Substitutions in a minibinder against a Cellvibrio protein

The target is the Immunity protein 30 domain-containing protein from Cellvibrio.

Target sequence: MNNISFEDSWIFLAMKYAENESQDYYTRLIGYCDSINHAIPAYGDFIATYNKLLYISAIKNEEGMVKILEFGNAIYEAALKKRAQDSQPWELVELICTELKPYKLKSACRQAPLSEQEYLAAIDRYKNINL

Starting binder: ERLRRAGYLLPPEEVEAIRREGVASLPPARRGDYIDVRTAIYRVLRERGERAEDINRQAVLDYLEREVLPQ

Backbone model:
Amino acid sequence: MNNISFEDSWIFLAMKYAENESQDYYTRLIGYCDSINHAIPAYGDFIATYNKLLYISAIKNEEGMVKILEFGNAIYEAALKKRAQDSQPWELVELICTELKPYKLKSACRQAPLSEQEYLAAIDRYKNINL
Amino acid sequence: ERLRRAGYLLPPEEVEAIRREGVASLPPARRGDYIDVRTAIYRVLRERGERAEDINRQAVLDYLEREVLPQ
Repeated sequence: MNNISFEDSWIFLAMKYAENESQDYYTRLIGYCDSINHAIPAYGDFIATYNKLLYISAIKNEEGMVKILEFGNAIYEAALKKRAQDSQPWELVELICTELKPYKLKSACRQAPLSEQEYLAAIDRYKNINL
Repeated sequence: ERLRRAGYLLPPEEVEAIRREGVASLPPARRGDYIDVRTAIYRVLRERGERAEDINRQAVLDYLEREVLPQ
């Protein structure tokens, strides 16, 4: 059984922020990760989190993109309700982590919505936007 | 090693500008390098057991100045 980590909650928040993106979806998702935590998650960490969130039905894969399900939105809304008005994005990540802690996030299956090569290419496209 | 190479790419005046004004202070061509450096530092600090909430812009810049750049 895997426990929730800060990285799981960080990537989840990025998925929530990206939920309505459709053009260059993974580049946008990576941009949200970097905006929230000033870092880019390694592919393996992203995949581990993806499978944990699938397991608890917080997310689904829809045509290669991540969509937030009702349970995931409830987690997000509960955290948002506790958020101080001037808080930084990473503070919201901590609140999400607290909301996720009661649930067992298992990542025994390793499904991947994109290859590592596609993920690295999305990172390169993100960096080019910031050039 | 990767940190060492990235440190050579970030002169002290860019580090100081980032400290004051954030990543927007960098020329566009340099922002990708900074993104790589801060990601590498984040990962190193997490591997050492630092709490994620303690790894902010100032902590990354402090680490860079203390551990990577000559000072």

All structures and binding outcomes here are computed; none has been measured.

1. I35N replaces an isoleucine resting against target Ile40 and Lys127. Y42V replaces a tyrosine that hydrogen-bonds to target Glu7 and Asn37 and contacts Trp10 and Ala39. Does this variant bind less or more avidly than the starting design? Prediction: Far less avidly, so the start remains the current lead. No reliable complex emerges, perhaps because valine lacks tyrosine's ring and hydroxyl, and asparagine offers little nonpolar surface.

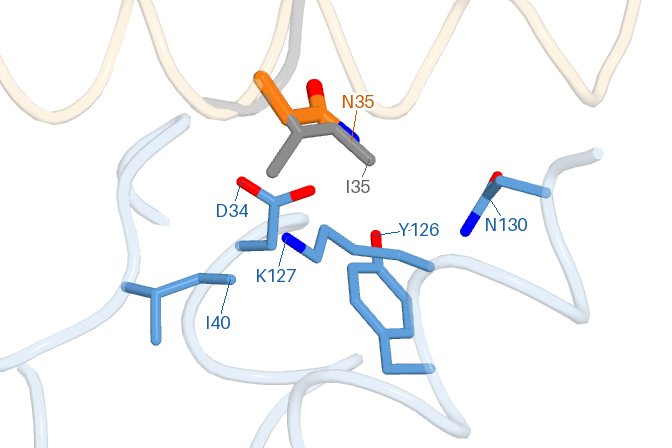
I35N overlaid on the earlier pose, with the old side chain gray, the new one orange, and target residues, including Ile40 and Lys127, blue. In every panel, a dashed line is a polar contact in that particular model; the text goes by what most predictions agree on, which may be fewer bonds.

2. R38A replaces an arginine that salt-bridges target Asp34 and leans on His38; A52Y enlarges a loop alanine touching target Phe6. Should we expect binding to stay intact or change? Prediction: It changes, much for the worse. The binder's placement becomes uncertain, possibly through the lost charge pair or crowding in the loop.

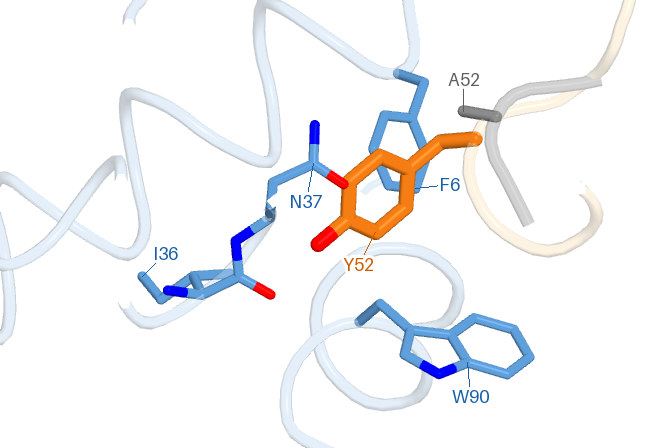
A52Y overlaid on the earlier pose, near target Phe6, Asn37 and Trp90.

3. E21G alters a first-helix glutamate with no lasting target contact. E53A shortens a loop glutamate lying against target Trp90 and Glu94. Is this a gain or a loss for binding? Prediction: Seemingly a gain, and both substitutions enter the current lead. Binder Ala53 still touches target Trp90. Relief of repulsion from target Glu94 is a plausible reason, though E21G may contribute.

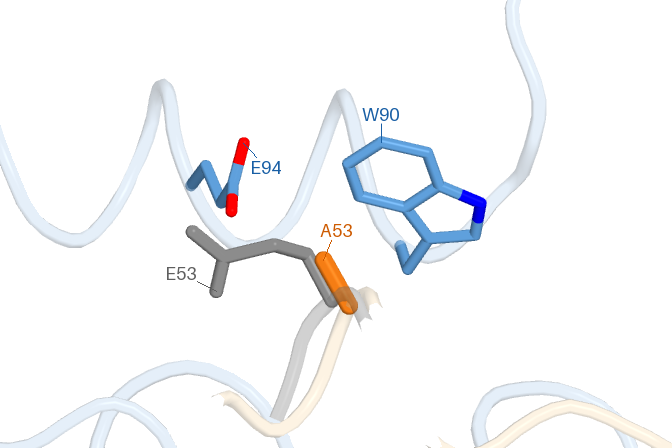
E53A beside target Trp90 and Glu94.

4. R43A replaces an arginine that hydrogen-bonds to the backbone of target Ile40 and touches Ala42. R46K replaces the salt-bridge partner of target Glu7. Does the variant bind less or more avidly than the current lead? Prediction: Far less avidly, with no dependable pose. Alanine's side chain cannot hydrogen-bond, and lysine, though positive, may not match arginine's reach.

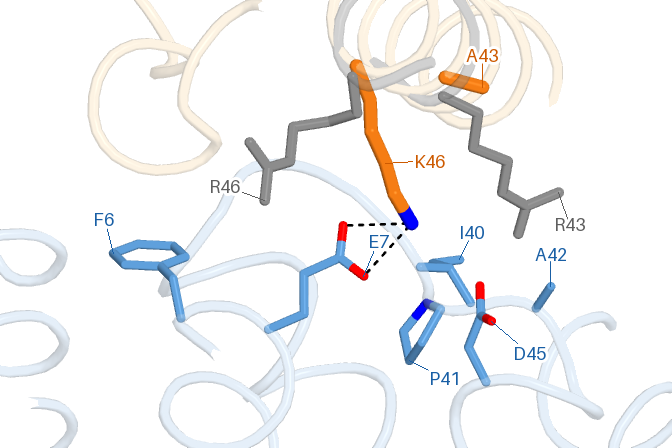
R43A and R46K with target Glu7, Ile40 and Ala42.

5. R19M changes a first-helix residue without regular target contact, and A53Y enlarges the alanine against target Trp90. Will binding hold or change? Prediction: It changes greatly, for the worse. Binder Tyr53 reaches target Phe6 and Trp90, binder Asp54 meets Trp90 too, and binder Arg46 pairs with target Asp45. However, binder Tyr42 loses target Asn37, and binder Ala52 loses target Phe6. The added ring may displace more useful contacts.

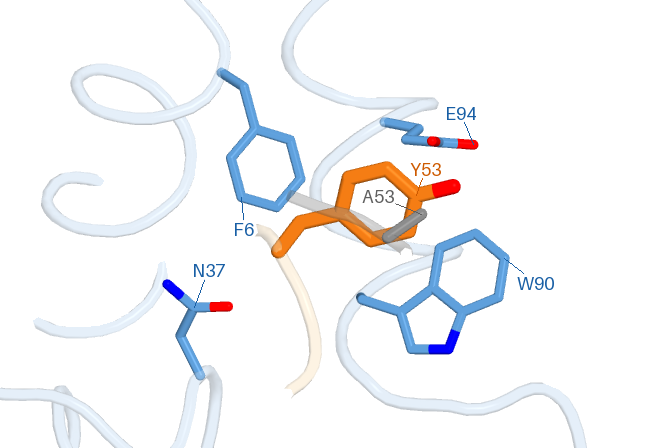
A53Y among target Phe6, Asn37, Trp90 and Glu94.

6. D36H replaces the aspartate salt-bridged to target Lys127, while A52V adds branching against target Phe6. Would you call this step a gain or a loss? Prediction: Apparently a heavy loss, leaving no convincing bound arrangement. Histidine lacks the negative charge that complements lysine, and valine may fit the loop poorly.

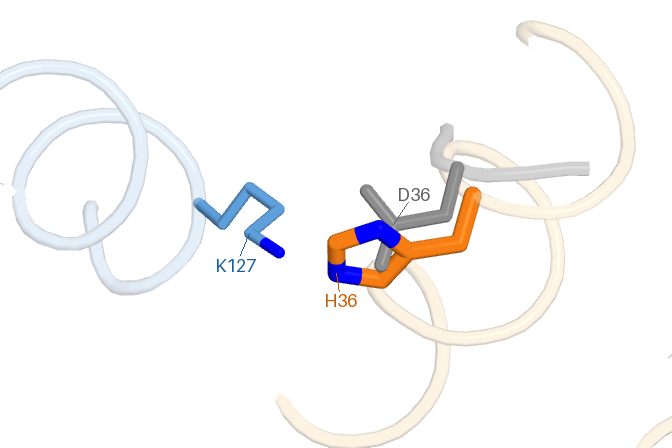
D36H overlaid on the earlier pose, beside target Lys127.

7. E1Q and N56T alter the binder's first residue and a loop asparagine, neither in sustained contact with the target. Is binding less avid or more? Prediction: Far more avid, and both substitutions join the current lead. Neither new residue settles against the target, although binder Ile35 now meets target Tyr126. The contacts do not readily explain so large a gain.

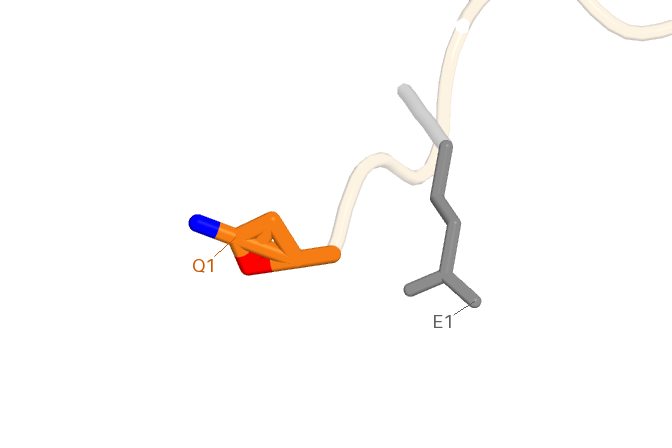
E1Q, with the old binder overlaid on the new pose and no target residue near enough to draw.

8. R20A replaces a first-helix arginine with no persistent target contact. G32A adds a methyl group where the second helix grazes target Lys127. Should binding stay intact or change? Prediction: It changes, for the worse. Binder Ala32 now rests against target Lys127. Space there may be tight, or the arginine may have supported the binder's fold.

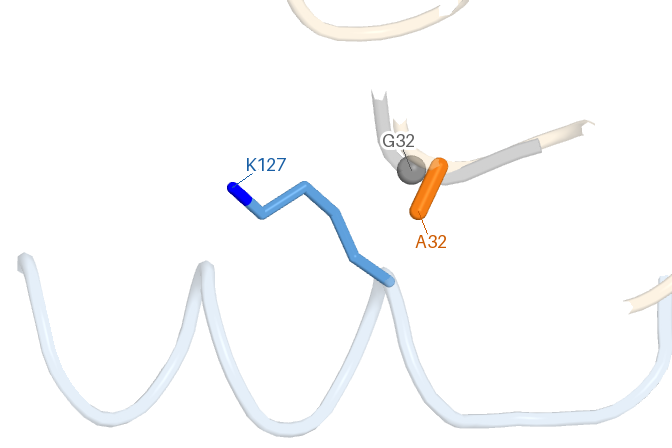
G32A beside target Lys127.

9. P11S replaces a loop proline that makes no stable target contact, and G32A again replaces the glycine grazing target Lys127. Is this a gain or a loss? Prediction: Seemingly a loss. Binder Ala32 contacts that lysine, while binder Ile35 loses target Tyr126. Two setbacks cast suspicion on G32A, though neither isolates it.

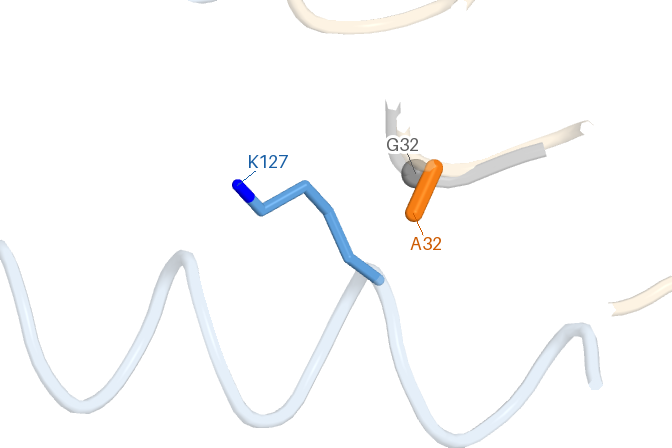
G32A with target Lys127.

10. A52P and A53Y replace the loop alanines touching target Phe6 and Trp90, respectively. Does this variant bind less or more avidly? Prediction: Much less avidly. Binder Pro52 only brushes target Asn37, while binder Tyr53 contacts both target rings and hydrogen-bonds to target Glu94. New contacts form with target Glu7 and Asp45, but binder Tyr42 loses its hydrogen bond to target Asn37, and packing thins at target Ile40 and Lys127. The altered loop probably unsettles the second helix.

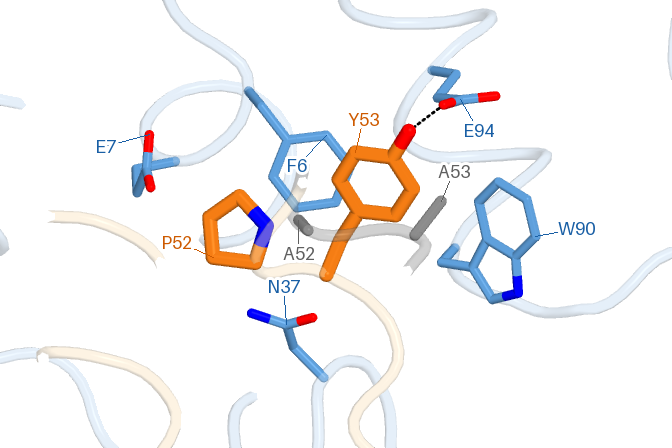
A52P and A53Y near target Phe6, Asn37, Trp90 and Glu94.

11. R38N replaces the arginine at target Asp34 and His38; Y42Q replaces the tyrosine among target Glu7, Trp10, Asn37 and Ala39. Do they leave binding intact or change it? Prediction: They change it, sharply for the worse, and no trustworthy pose results. Amides can hydrogen-bond but presumably cannot stand in for the charge and the ring.

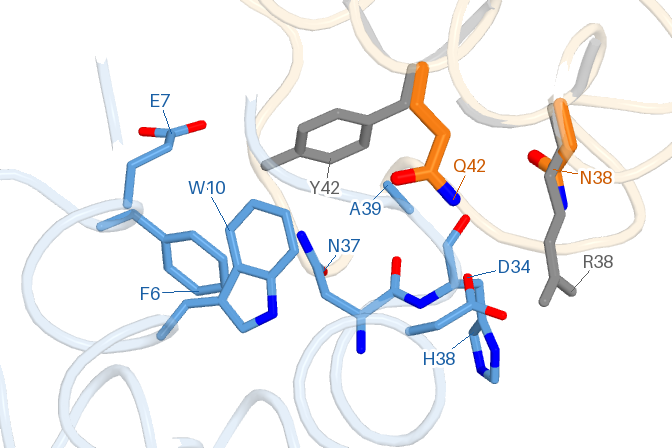
R38N and Y42Q overlaid on the earlier pose, near target Glu7, Trp10, Asp34 and His38.

12. R38Y puts a ring in place of the arginine paired with target Asp34. Y42D puts an acid in place of the tyrosine bonded to target Glu7 and Asn37. Does binding gain or lose? Prediction: It seems to lose heavily, with no clear docking position. The salt bridge is forfeited, and binder Asp42 may repel target Glu7.

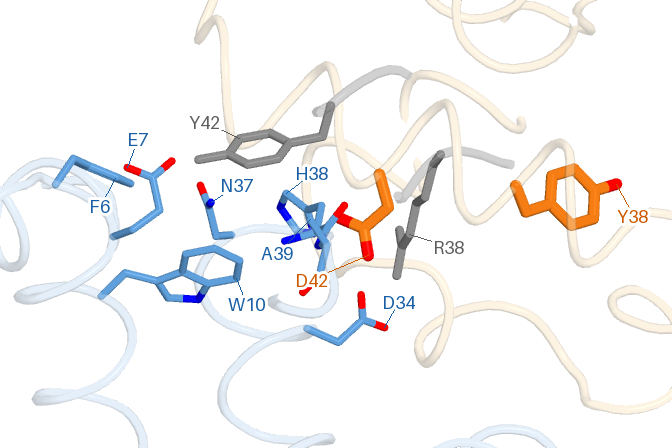
R38Y and Y42D overlaid on the earlier pose, near target Glu7, Asp34 and Asn37.

13. R31W replaces an arginine lying against target Asn130, and A52L enlarges the alanine at target Phe6. Is the variant a less or more avid binder? Prediction: Far less avid. No reliable complex is found, suggesting that one or both sites accommodate hydrophobic bulk poorly.

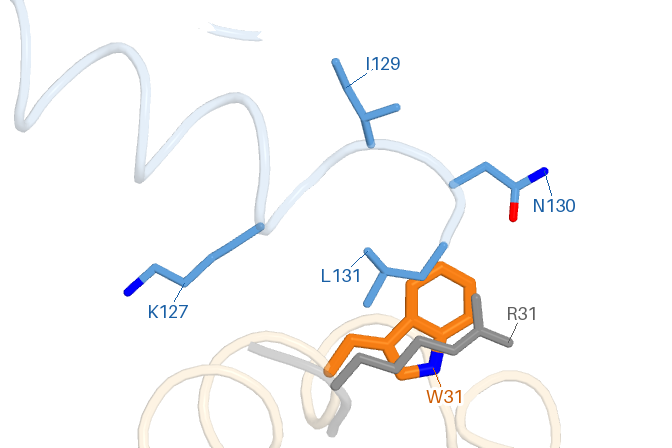
R31W near target Lys127, Asn130 and Leu131.

14. A29G trims an alanine that skims target Leu131; R38V replaces the arginine at target Asp34 and His38. Should we expect binding to hold or shift? Prediction: It shifts, much for the worse, and the pose is uncertain. Valine cannot form the salt bridge, and both substitutions could weaken the second helix.

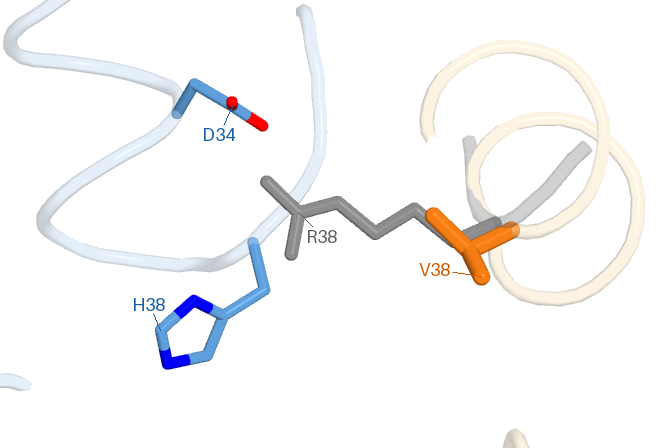
R38V overlaid on the earlier pose, beside target Asp34 and His38.

15. G21E restores glutamate at a site without lasting target contact, and A29E replaces the alanine skimming target Leu131. Is this step a gain or a loss? Prediction: Seemingly a large loss. Neither glutamate holds a target contact, and binder Thr39 stops packing against target Ile40. The contacts explain little, though added negative charge may be unfavorable.

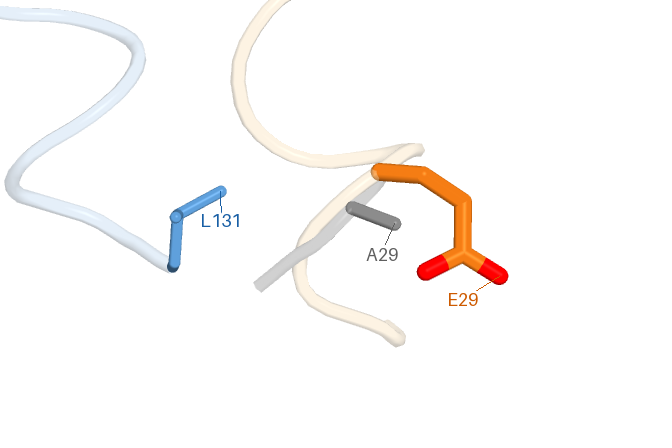
A29E near target Leu131.

16. R38K retains a positive charge at target Asp34 and His38, while A52I enlarges the alanine against target Phe6. Does the variant bind less or more avidly than the current lead? Prediction: Far less avidly. Both new residues keep those partners, and binder Arg46 gains a salt bridge to target Asp45. Yet packing is lost at target Lys127 and Ile40, as is the hydrogen bond from binder Tyr42 to target Asn37. Either substitution may shift the helix while preserving its own contacts.

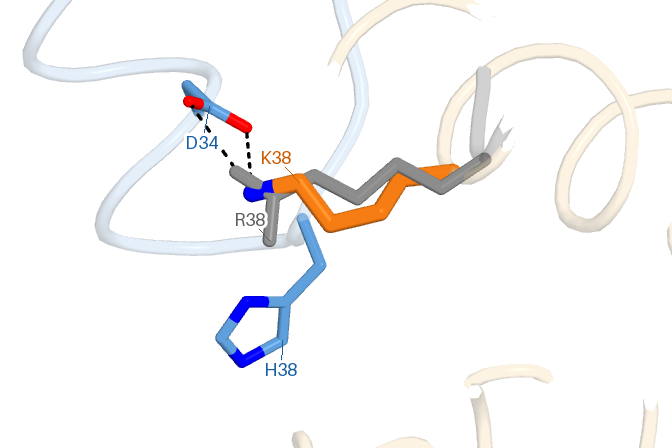
R38K beside target Asp34 and His38.

17. R31Y replaces the arginine at target Asn130; Y42N shortens the tyrosine among target Glu7, Trp10, Asn37 and Ala39. Is binding left intact or changed? Prediction: Changed, greatly for the worse, without a dependable pose. Asparagine is probably too short to span the tyrosine's partners, though R31Y may share the blame.

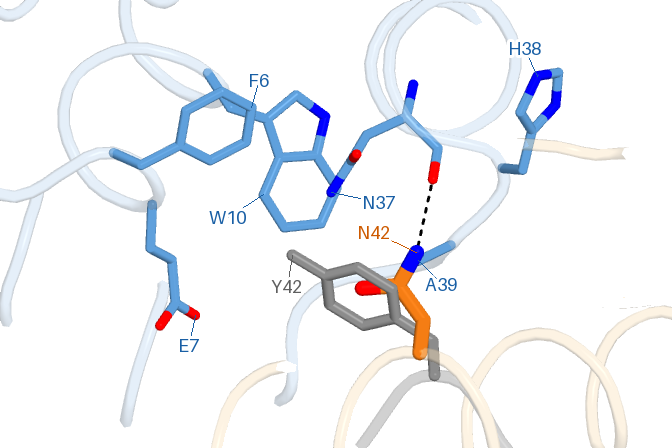
Y42N among target Glu7, Trp10, Asn37 and Ala39.

18. D36Y replaces the aspartate paired with target Lys127, and R46E reverses the charge paired with target Glu7. Would you expect a gain or a loss? Prediction: Apparently a severe loss, with no convincing complex. Neither salt bridge can persist, and binder Glu46 probably repels target Glu7.

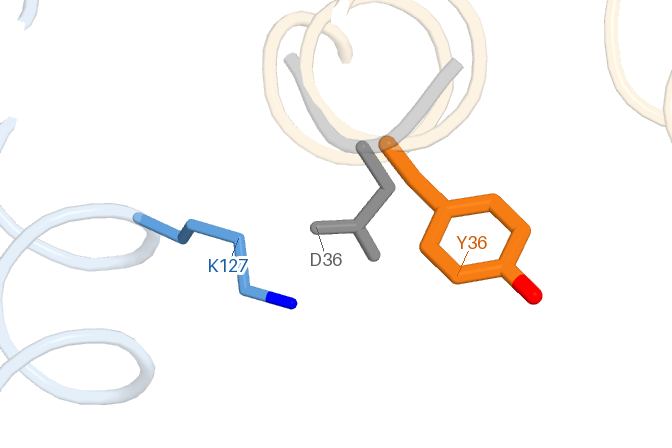
D36Y overlaid on the earlier pose, beside target Lys127.

19. P28Y replaces a proline against target Asn130, and G32W replaces the glycine grazing target Lys127. Is binding less or more avid? Prediction: Far less avid. The binder cannot be placed reliably, perhaps because the large rings obstruct the second helix's close approach.

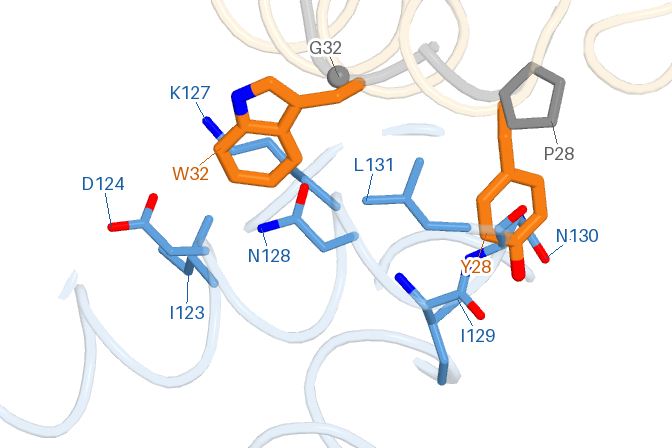
P28Y and G32W overlaid on the earlier pose, near target Asp124, Lys127 and Asn130.

The best design comes from step 7 and carries E1Q, E21G, E53A and N56T. It is predicted to bind far better than the start.

Final binder: QRLRRAGYLLPPEEVEAIRRGGVASLPPARRGDYIDVRTAIYRVLRERGERAADITRQAVLDYLEREVLPQ

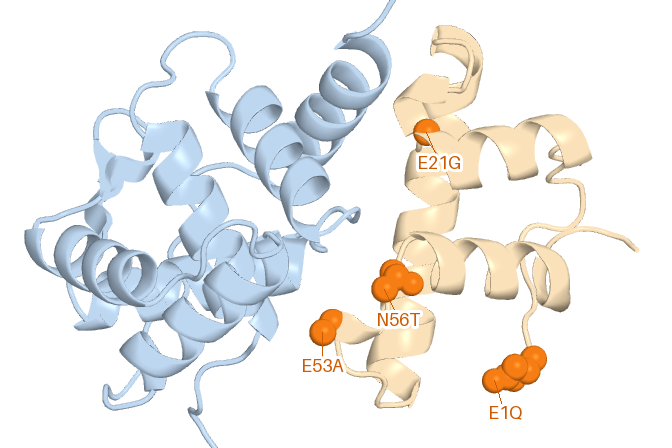
The final complex, with the target pale blue, the binder pale orange and side chains that differ from the start as orange spheres.

The predictions favor keeping the binding face of the binder's second helix, although paired substitutions leave each residue's share an inference. At its center, binder Tyr42 offers a ring to target Trp10 and hydrogen bonds to target Glu7 and Asn37. Binder Asp36, Arg38 and Arg46 supply opposite charges to target Lys127, Asp34 and Glu7, respectively. Binder Thr39 and Arg43 hydrogen-bond to the backbone of target Ile40. The binder's nonpolar Ile35 meets target Tyr126 and Lys127, and its Pro28 and Arg31 rest against target Asn130.

Around that face, the predictions favor small binder residues: Gly32 beside target Lys127, and Ala52 and Ala53 against target Phe6 and Trp90. They also favor binder Gln1 and Thr56 together, for reasons the contacts leave unclear. They disfavor variants that break the salt bridges, replace the central tyrosine, enlarge the small residues or leave an acid beside target Glu94.